The target is a bacterial stress-response A/B barrel domain-containing protein.

Target sequence: MSHHLVQILLPLFDNQHEPLPGELHEQVKAKLTHEFGGVTAYVQAPAEGRWKDAGDETRDEMVMYEAVVDELDPAWWAQYRIVLMSHFQQKDIMVRALPILRL

Starting nanobody, numbered sequentially along the chain: DVQLVESGGGLVQPGGSLRLSCAYSGSISDIEIIDWYRQAPGKERELVAGIAPLKFGGADSTNYADSVKGRFTISRDSAKNTVYLQMNSLKPEDTAVYYCNALVLSSRKARTYWGQGTQVTVSS

In silico complex, binder last:
Amino acid sequence: MSHHLVQILLPLFDNQHEPLPGELHEQVKAKLTHEFGGVTAYVQAPAEGRWKDAGDETRDEMVMYEAVVDELDPAWWAQYRIVLMSHFQQKDIMVRALPILRL
Amino acid sequence: DVQLVESGGGLVQPGGSLRLSCAYSGSISDIEIIDWYRQAPGKERELVAGIAPLKFGGADSTNYADSVKGRFTISRDSAKNTVYLQMNSLKPEDTAVYYCNALVLSSRKARTYWGQGTQVTVSS
């Protein structure tokens, strides 16, 4: 009986400063809704570009997605992170799980 | 389950071209990535190219190993449930068994499926 809040931080722009297709974000919302019953998106990201490879004046508009997960499977999330890296053209994507008590 | 069937391999001279096909079937709605791998004799299997479908329209995401960039192109025909690998300017070092692989994220489980492979031989 363990619940986690999983947070995913994803860019609105690629590494060439071009807008990423909105369909990418629709797919994330659809996947998380299908797998976990819901998703919350924060369209104005709370974190600015402190990525390993982002050290310039790159536009840092981000979306944070949150999902409440019962029975966290780290292997599933590691593979999903790889999918997200491919779609969003990123060498690294922040995915983290915070233990929570769901009331 | 997902089933993958490769086809299109064969013998070709250096500088020639081949197109490989990977037909996928079964529980395909949860396929996240389809990759082409290859394995030359005595070597480890290596990633050649991958495609991650964009299910809400738009262009699929693609990636390539450095050794094949500019020569190989991966594409998908969703109506035929088939991924293609167009291989141009083939070199003897491209000789290998080519395998199709699918990553499925479904029912909170991650699974991979492999095809049986198709032989590509580049020789004078």

All structures and changes in binding described here come from computation, not experiment.

The first round tries Ala52Thr in the binder's CDR2, and predicted affinity falls. Ala52 rests against target His87, whereas the threonine variant has no reliable pose. A branched, more polar side chain may suit this spot less well than a methyl group. The starting design remains the reference, the best design so far.

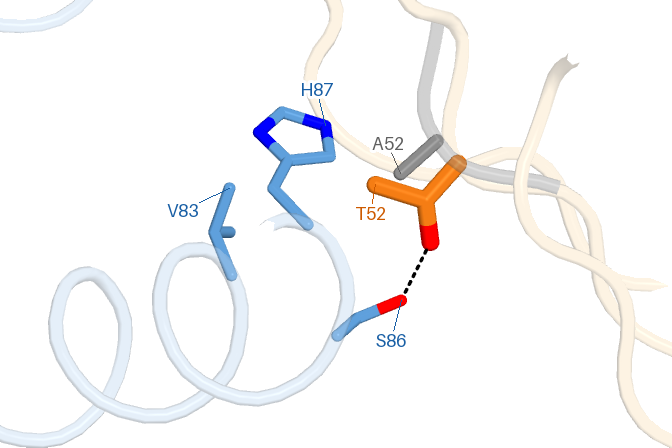
Ala52Thr near target Val83, Ser86 and His87, with the old side chain in gray, the new one in orange and target residues in blue. Each close-up shows one of several predicted models, with close polar atoms joined by dashes; a bond that most other predictions lack is treated as absent in the text.

Leu105Phe+Ser107Thr, in CDR3, is predicted to be severely damaging. Binder Leu105 lies against target Trp76, Gln79 and Tyr80 and hydrogen-bonds through its backbone to Lys31, while binder Ser107 only grazes target Glu35. The variant cannot be placed with confidence. A rigid ring may fit poorly where leucine sits, although the mutations are not tested separately.

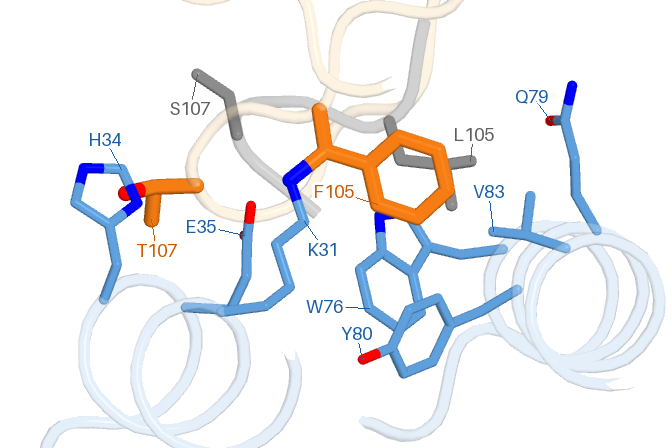
Leu105Phe+Ser107Thr with target Lys31, Glu35, Trp76, Gln79 and Tyr80.

With Pro53Ile in CDR2, predicted affinity rises. Both residues make a backbone hydrogen bond to target His87, so the contacts do not explain the gain. Removing proline's ring may let the loop settle more comfortably. This design becomes the reference.

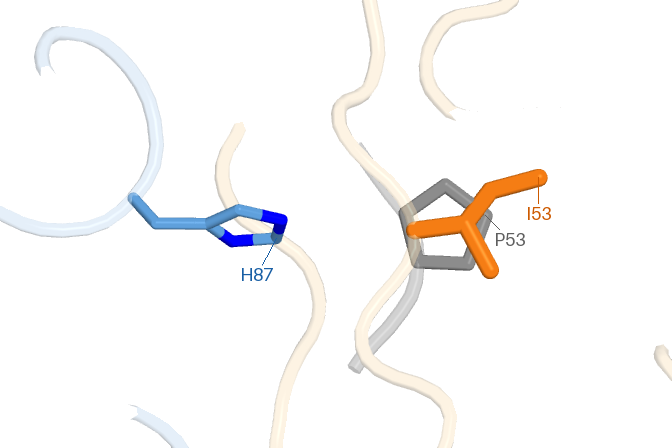
Pro53Ile beside target His87.

Phe56Tyr+Gly57Val, also in CDR2, brings a steep fall in predicted affinity. In the reference, Phe56 leans on target Glu26, Gln27 and Ala30, and Gly57 just brushes target Glu23. No dependable pose emerges for the variant. Valine may forbid a backbone shape that glycine allows, or the added hydroxyl may be poorly accommodated.

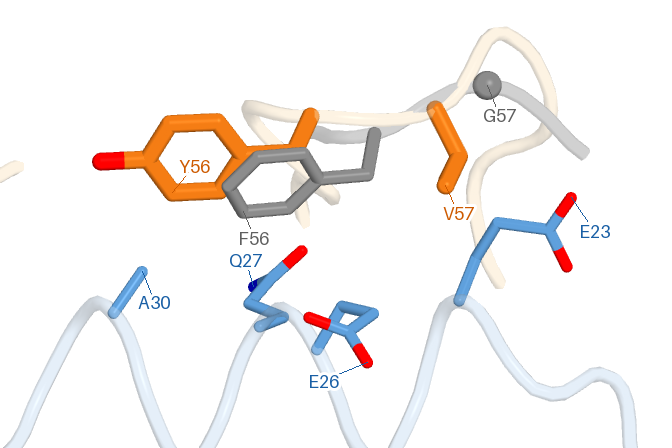
Phe56Tyr+Gly57Val with target Glu23, Glu26, Gln27 and Ala30.

The next round, Leu105Ser+Lys109Met in CDR3, is predicted to be highly damaging. Binder Lys109 has only a glancing contact with target Trp76, whereas Leu105 covers the patch formed by Trp76, Gln79 and Tyr80. Small, polar serine would probably leave that patch exposed, but the variant's pose is uncertain and the lost lysine charge could also matter.

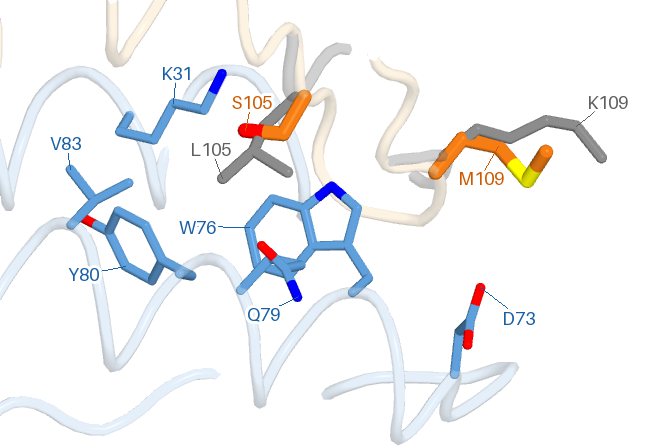
Leu105Ser+Lys109Met laid onto the reference pose, near target Lys31, Asp73, Trp76, Gln79 and Tyr80.

Ser107Gly+Arg108Gly is predicted to be advantageous. In CDR3, Arg108 gives up its salt bridge to target Asp70, its contact with Phe36 and its hydrogen bond to the backbone of Glu35. Gly108 keeps the bond from its own backbone to Glu35, and Gly107 makes one too, where serine hardly reached. Binder Asp30 also comes close to Glu35, an unfavorable pairing of like charges. The flexible glycines may present the backbone well enough to outweigh these costs, and both are carried into the new reference.

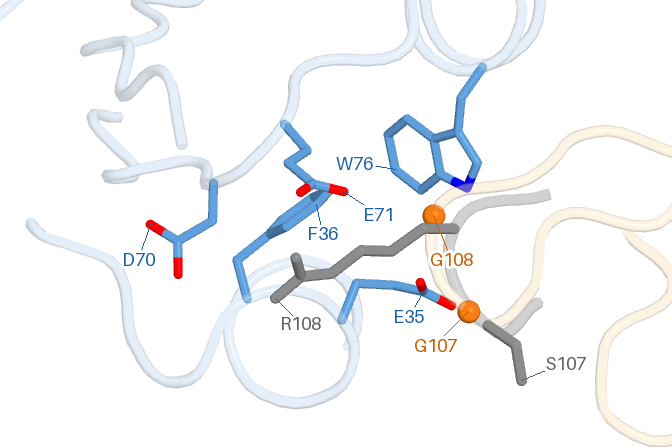
Ser107Gly+Arg108Gly with target Glu35, Phe36, Asp70 and Trp76.

Predicted affinity falls sharply with Ala52Thr+Leu105Trp. The mutations alter the binder's contacts with target His87 and with the Trp76 patch, and the resulting complex is poorly defined. Threonine is already unfavorable alone in the first round, so the share due to the bulky tryptophan is unclear.

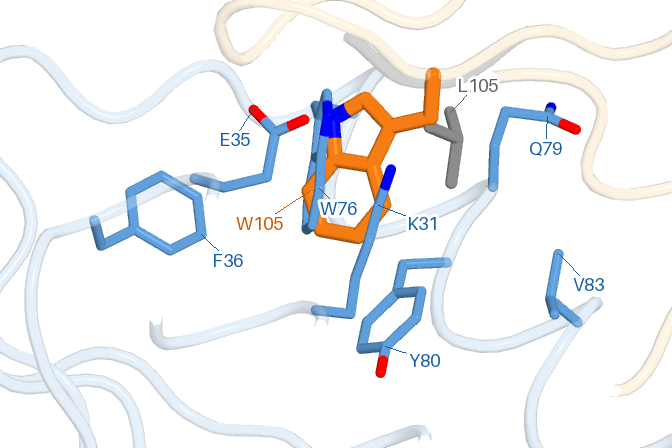
Leu105Trp laid onto the reference pose, near target Lys31, Trp76, Gln79 and Tyr80.

Leu105Trp+Ser106Lys is also predicted to be very damaging. Binder Ser106 merely skims target Glu35 and Trp76, so the larger disturbance is probably to the packing of Leu105. Again there is no trustworthy pose. Tryptophan is common to this round and the previous one, which suggests that it fits this site poorly.

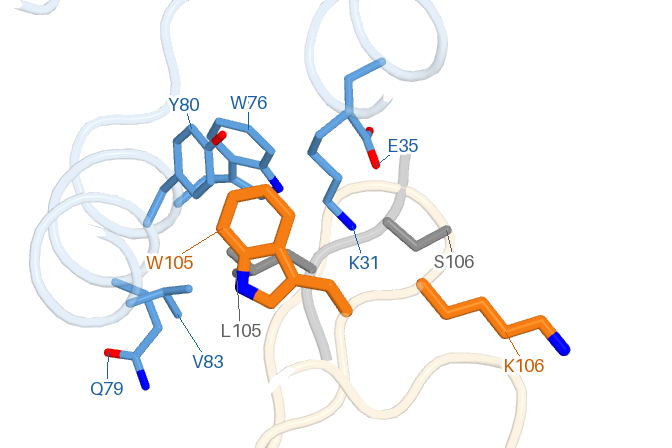
Leu105Trp+Ser106Lys with target Lys31, Glu35, Trp76, Gln79 and Tyr80.

For Leu103Ala+Gly107Ser in CDR3, predicted affinity falls. Leu103 sits against target Gln79, which alanine scarcely reaches, and binder Ala110 loses its own contact with that glutamine. Ser107 keeps the backbone hydrogen bond to target Glu35, so that bond does not require glycine. Thinner packing around Gln79 is the likelier cause, and the reference stands.

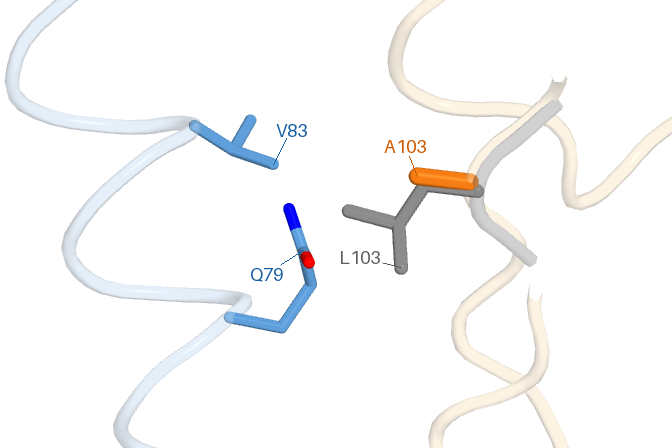
Leu103Ala near target Gln79 and Val83.

Ser29Tyr+Phe56Asn raises predicted affinity. Binder position 29, in CDR1, has no lasting target contact as either residue. Phe56 lies across target Glu23, Glu26, Gln27 and Ala30, while Asn56 rests on Glu23 and hydrogen-bonds to its backbone. Binder Leu54 now also reaches target His87, and framework Ser61 trades its hydrogen bond to His87 for bonds to the side chain and backbone of target Ser86. A small amide plausibly suits this largely polar helix surface, though an indirect contribution from Tyr29 cannot be excluded. Both mutations join the reference.

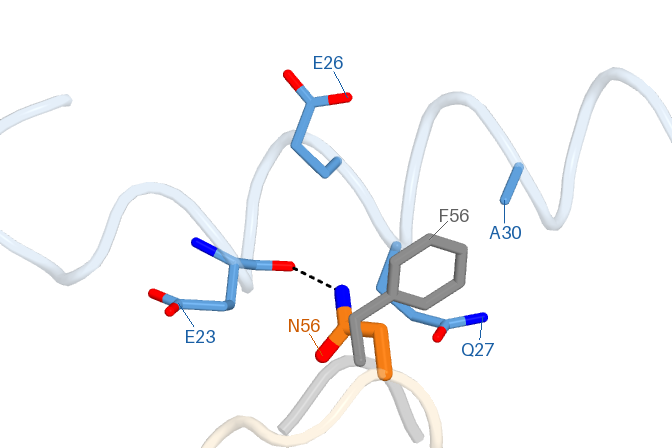
Phe56Asn with target Glu23, Glu26, Gln27 and Ala30.

A large fall in predicted affinity follows Leu54Met+Leu105Met. The methionines keep the leucines' partners: target Glu23, Leu24, Gln27 and His87 for position 54, and Lys31, Trp76, Gln79 and Tyr80 for position 105. Elsewhere, binder Asp30 loses a salt bridge to target Lys31, along with its unfavorable approach to Glu35, and Ser61 loses its bond to the Ser86 side chain. These shifts hardly explain so large a drop. Flexible methionine may fill one or both sites less snugly than branched leucine.

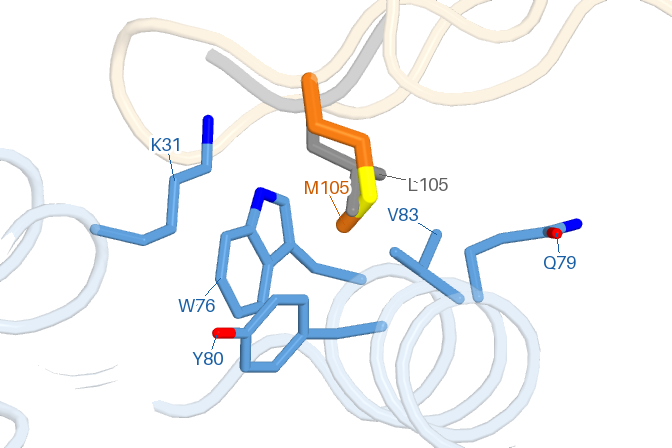
Leu105Met with target Lys31, Trp76, Gln79 and Tyr80.

Ile33Val+Ala110Gln is predicted to be strongly damaging. Ile33 in CDR1 meets target Val83, and Ala110 in CDR3 sits against target Gln79. The variant's placement is unreliable. Shortening the isoleucine could loosen a hydrophobic contact, while glutamine could crowd a spot that suits alanine.

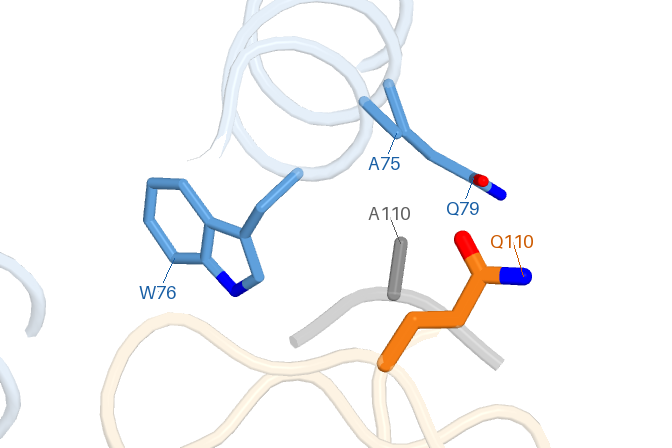
Ala110Gln near target Ala75, Trp76 and Gln79.

With Gly108Asn+Ala110Lys, predicted affinity again falls steeply. The reference uses the Gly108 backbone to bond to target Glu35 and Ala110 to touch Gln79, and the variant has no well-defined pose. Position 108 accommodates arginine in the starting design, so size alone is an unlikely problem there. Suspicion falls more on a long, polar residue at 110, although neither round isolates it.

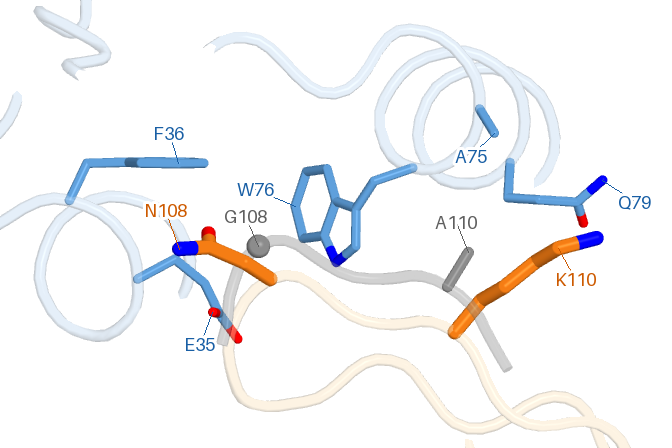
Gly108Asn+Ala110Lys with target Glu35, Phe36, Ala75, Trp76 and Gln79.

Ala52Trp is predicted to be damaging. Where alanine touches only target His87, tryptophan also reaches Leu24, Gln27, Val83 and Phe88. Binder Ser61 and Asn63 gain hydrogen bonds to target His87 and Ser86, respectively. In CDR1, Glu32 shifts its packing from target Val83 to Lys31, and Asp30 moves away from both Lys31 and Glu35, losing its salt bridge. The large ring seems to displace its neighbors, so a broader contact surface need not mean a better fit.

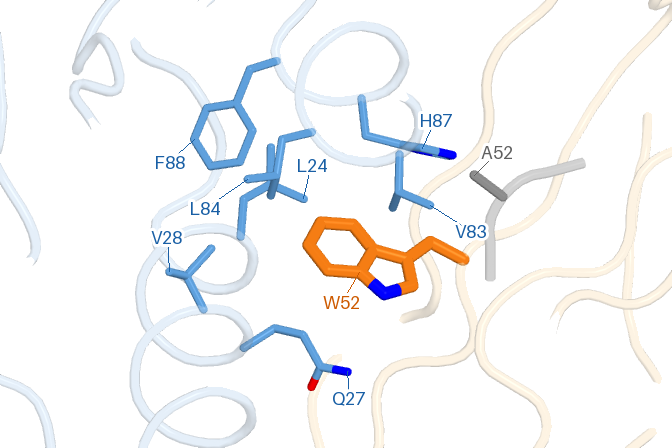
Ala52Trp with target Leu24, Gln27, Val83, His87 and Phe88.

Leu105Gly on its own makes predicted affinity fall sharply. Glycine has no side chain to lay against target Trp76, Gln79 and Tyr80, and the binder is no longer placed with any certainty. This is the clearest evidence that Leu105 anchors CDR3, probably by covering that patch and steadying its own backbone bond to target Lys31.

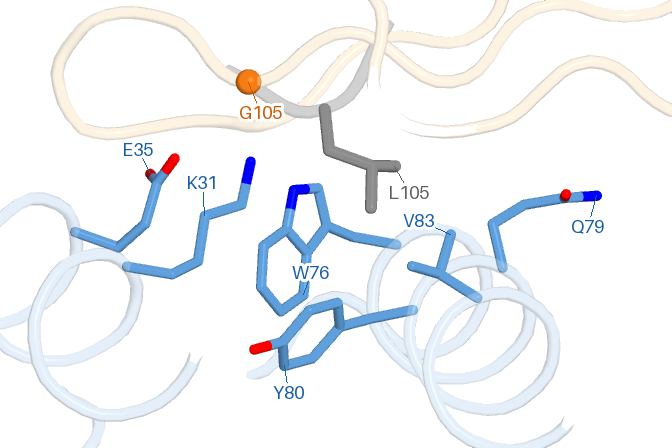
Leu105Gly with target Lys31, Trp76, Gln79 and Tyr80.

Glu32Val+Leu105Ser is predicted to be heavily damaging. Binder Glu32 forms a salt bridge with target Lys31 and rests on Val83. Valine cannot supply that charge, serine lacks the hydrophobic bulk of Leu105, and no convincing pose results. Losing the leucine could be enough by itself, so the value of the salt bridge remains unsettled.

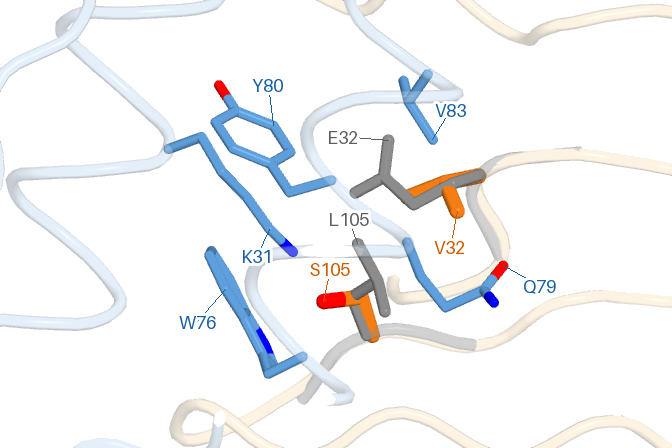
Glu32Val+Leu105Ser laid onto the reference pose, near target Lys31, Trp76, Tyr80 and Val83.

Ser106Lys is predicted to be tolerated, with essentially no change from the reference, and is not carried forward. Like serine, lysine only grazes target Glu35 and Trp76, and it forms no salt bridge with the glutamate. This points to tryptophan as the likely problem in the earlier Leu105Trp+Ser106Lys round.

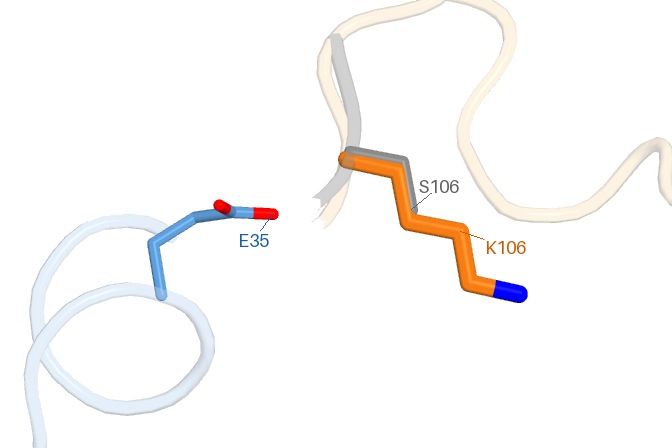
Ser106Lys beside target Glu35.

The best design overall carries Ser29Tyr+Pro53Ile+Phe56Asn+Ser107Gly+Arg108Gly. Its predicted affinity is far above that of the starting nanobody, and its interface is modelled with confidence.

Final sequence: DVQLVESGGGLVQPGGSLRLSCAYSGSIYDIEIIDWYRQAPGKERELVAGIAILKNGGADSTNYADSVKGRFTISRDSAKNTVYLQMNSLKPEDTAVYYCNALVLSGGKARTYWGQGTQVTVSS

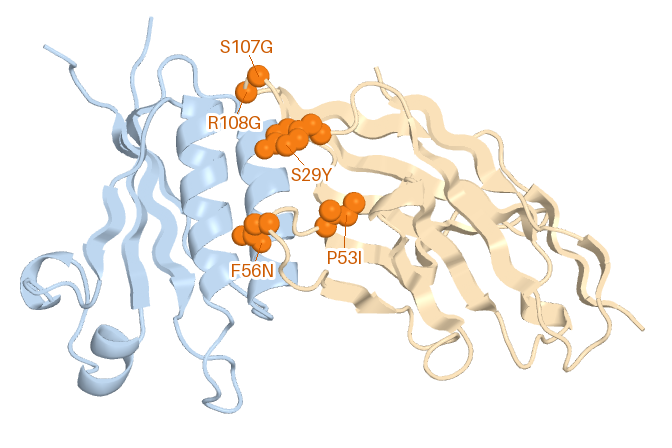
The final complex, with the target in pale blue, the binder in pale orange and side chains that differ from the start as orange spheres.

Against this mainly helical site, the predictions favor medium-sized aliphatic side chains backed by main-chain hydrogen bonds. Leucine at binder position 105, against target Trp76, Gln79 and Tyr80, is the best-supported requirement: every variant replacing it fares much worse, though only glycine is tried alone. The favored design also has Leu103 and a small Ala110 against target Gln79, Ile33 against Val83, and Leu54 against Leu24 and His87. Next to His87, alanine is preferred at binder position 52, and isoleucine over proline at 53.

At the polar edges, the predictions favor a design with Asn56 bonding to target Glu23, Ser61 bonding to Ser86, and glycines at 107 and 108 offering their backbone to Glu35. Binder Asp30 and Glu32 pair with target Lys31, and binder Lys109 with target Asp73, although none of these salt bridges is tested in isolation. Position 106 accepts serine or lysine. The changes to avoid are replacing Leu105, enlarging Ala52 and, on evidence from paired mutations only, trimming Leu103, placing long polar residues at 110, or combining Tyr56 with Val57.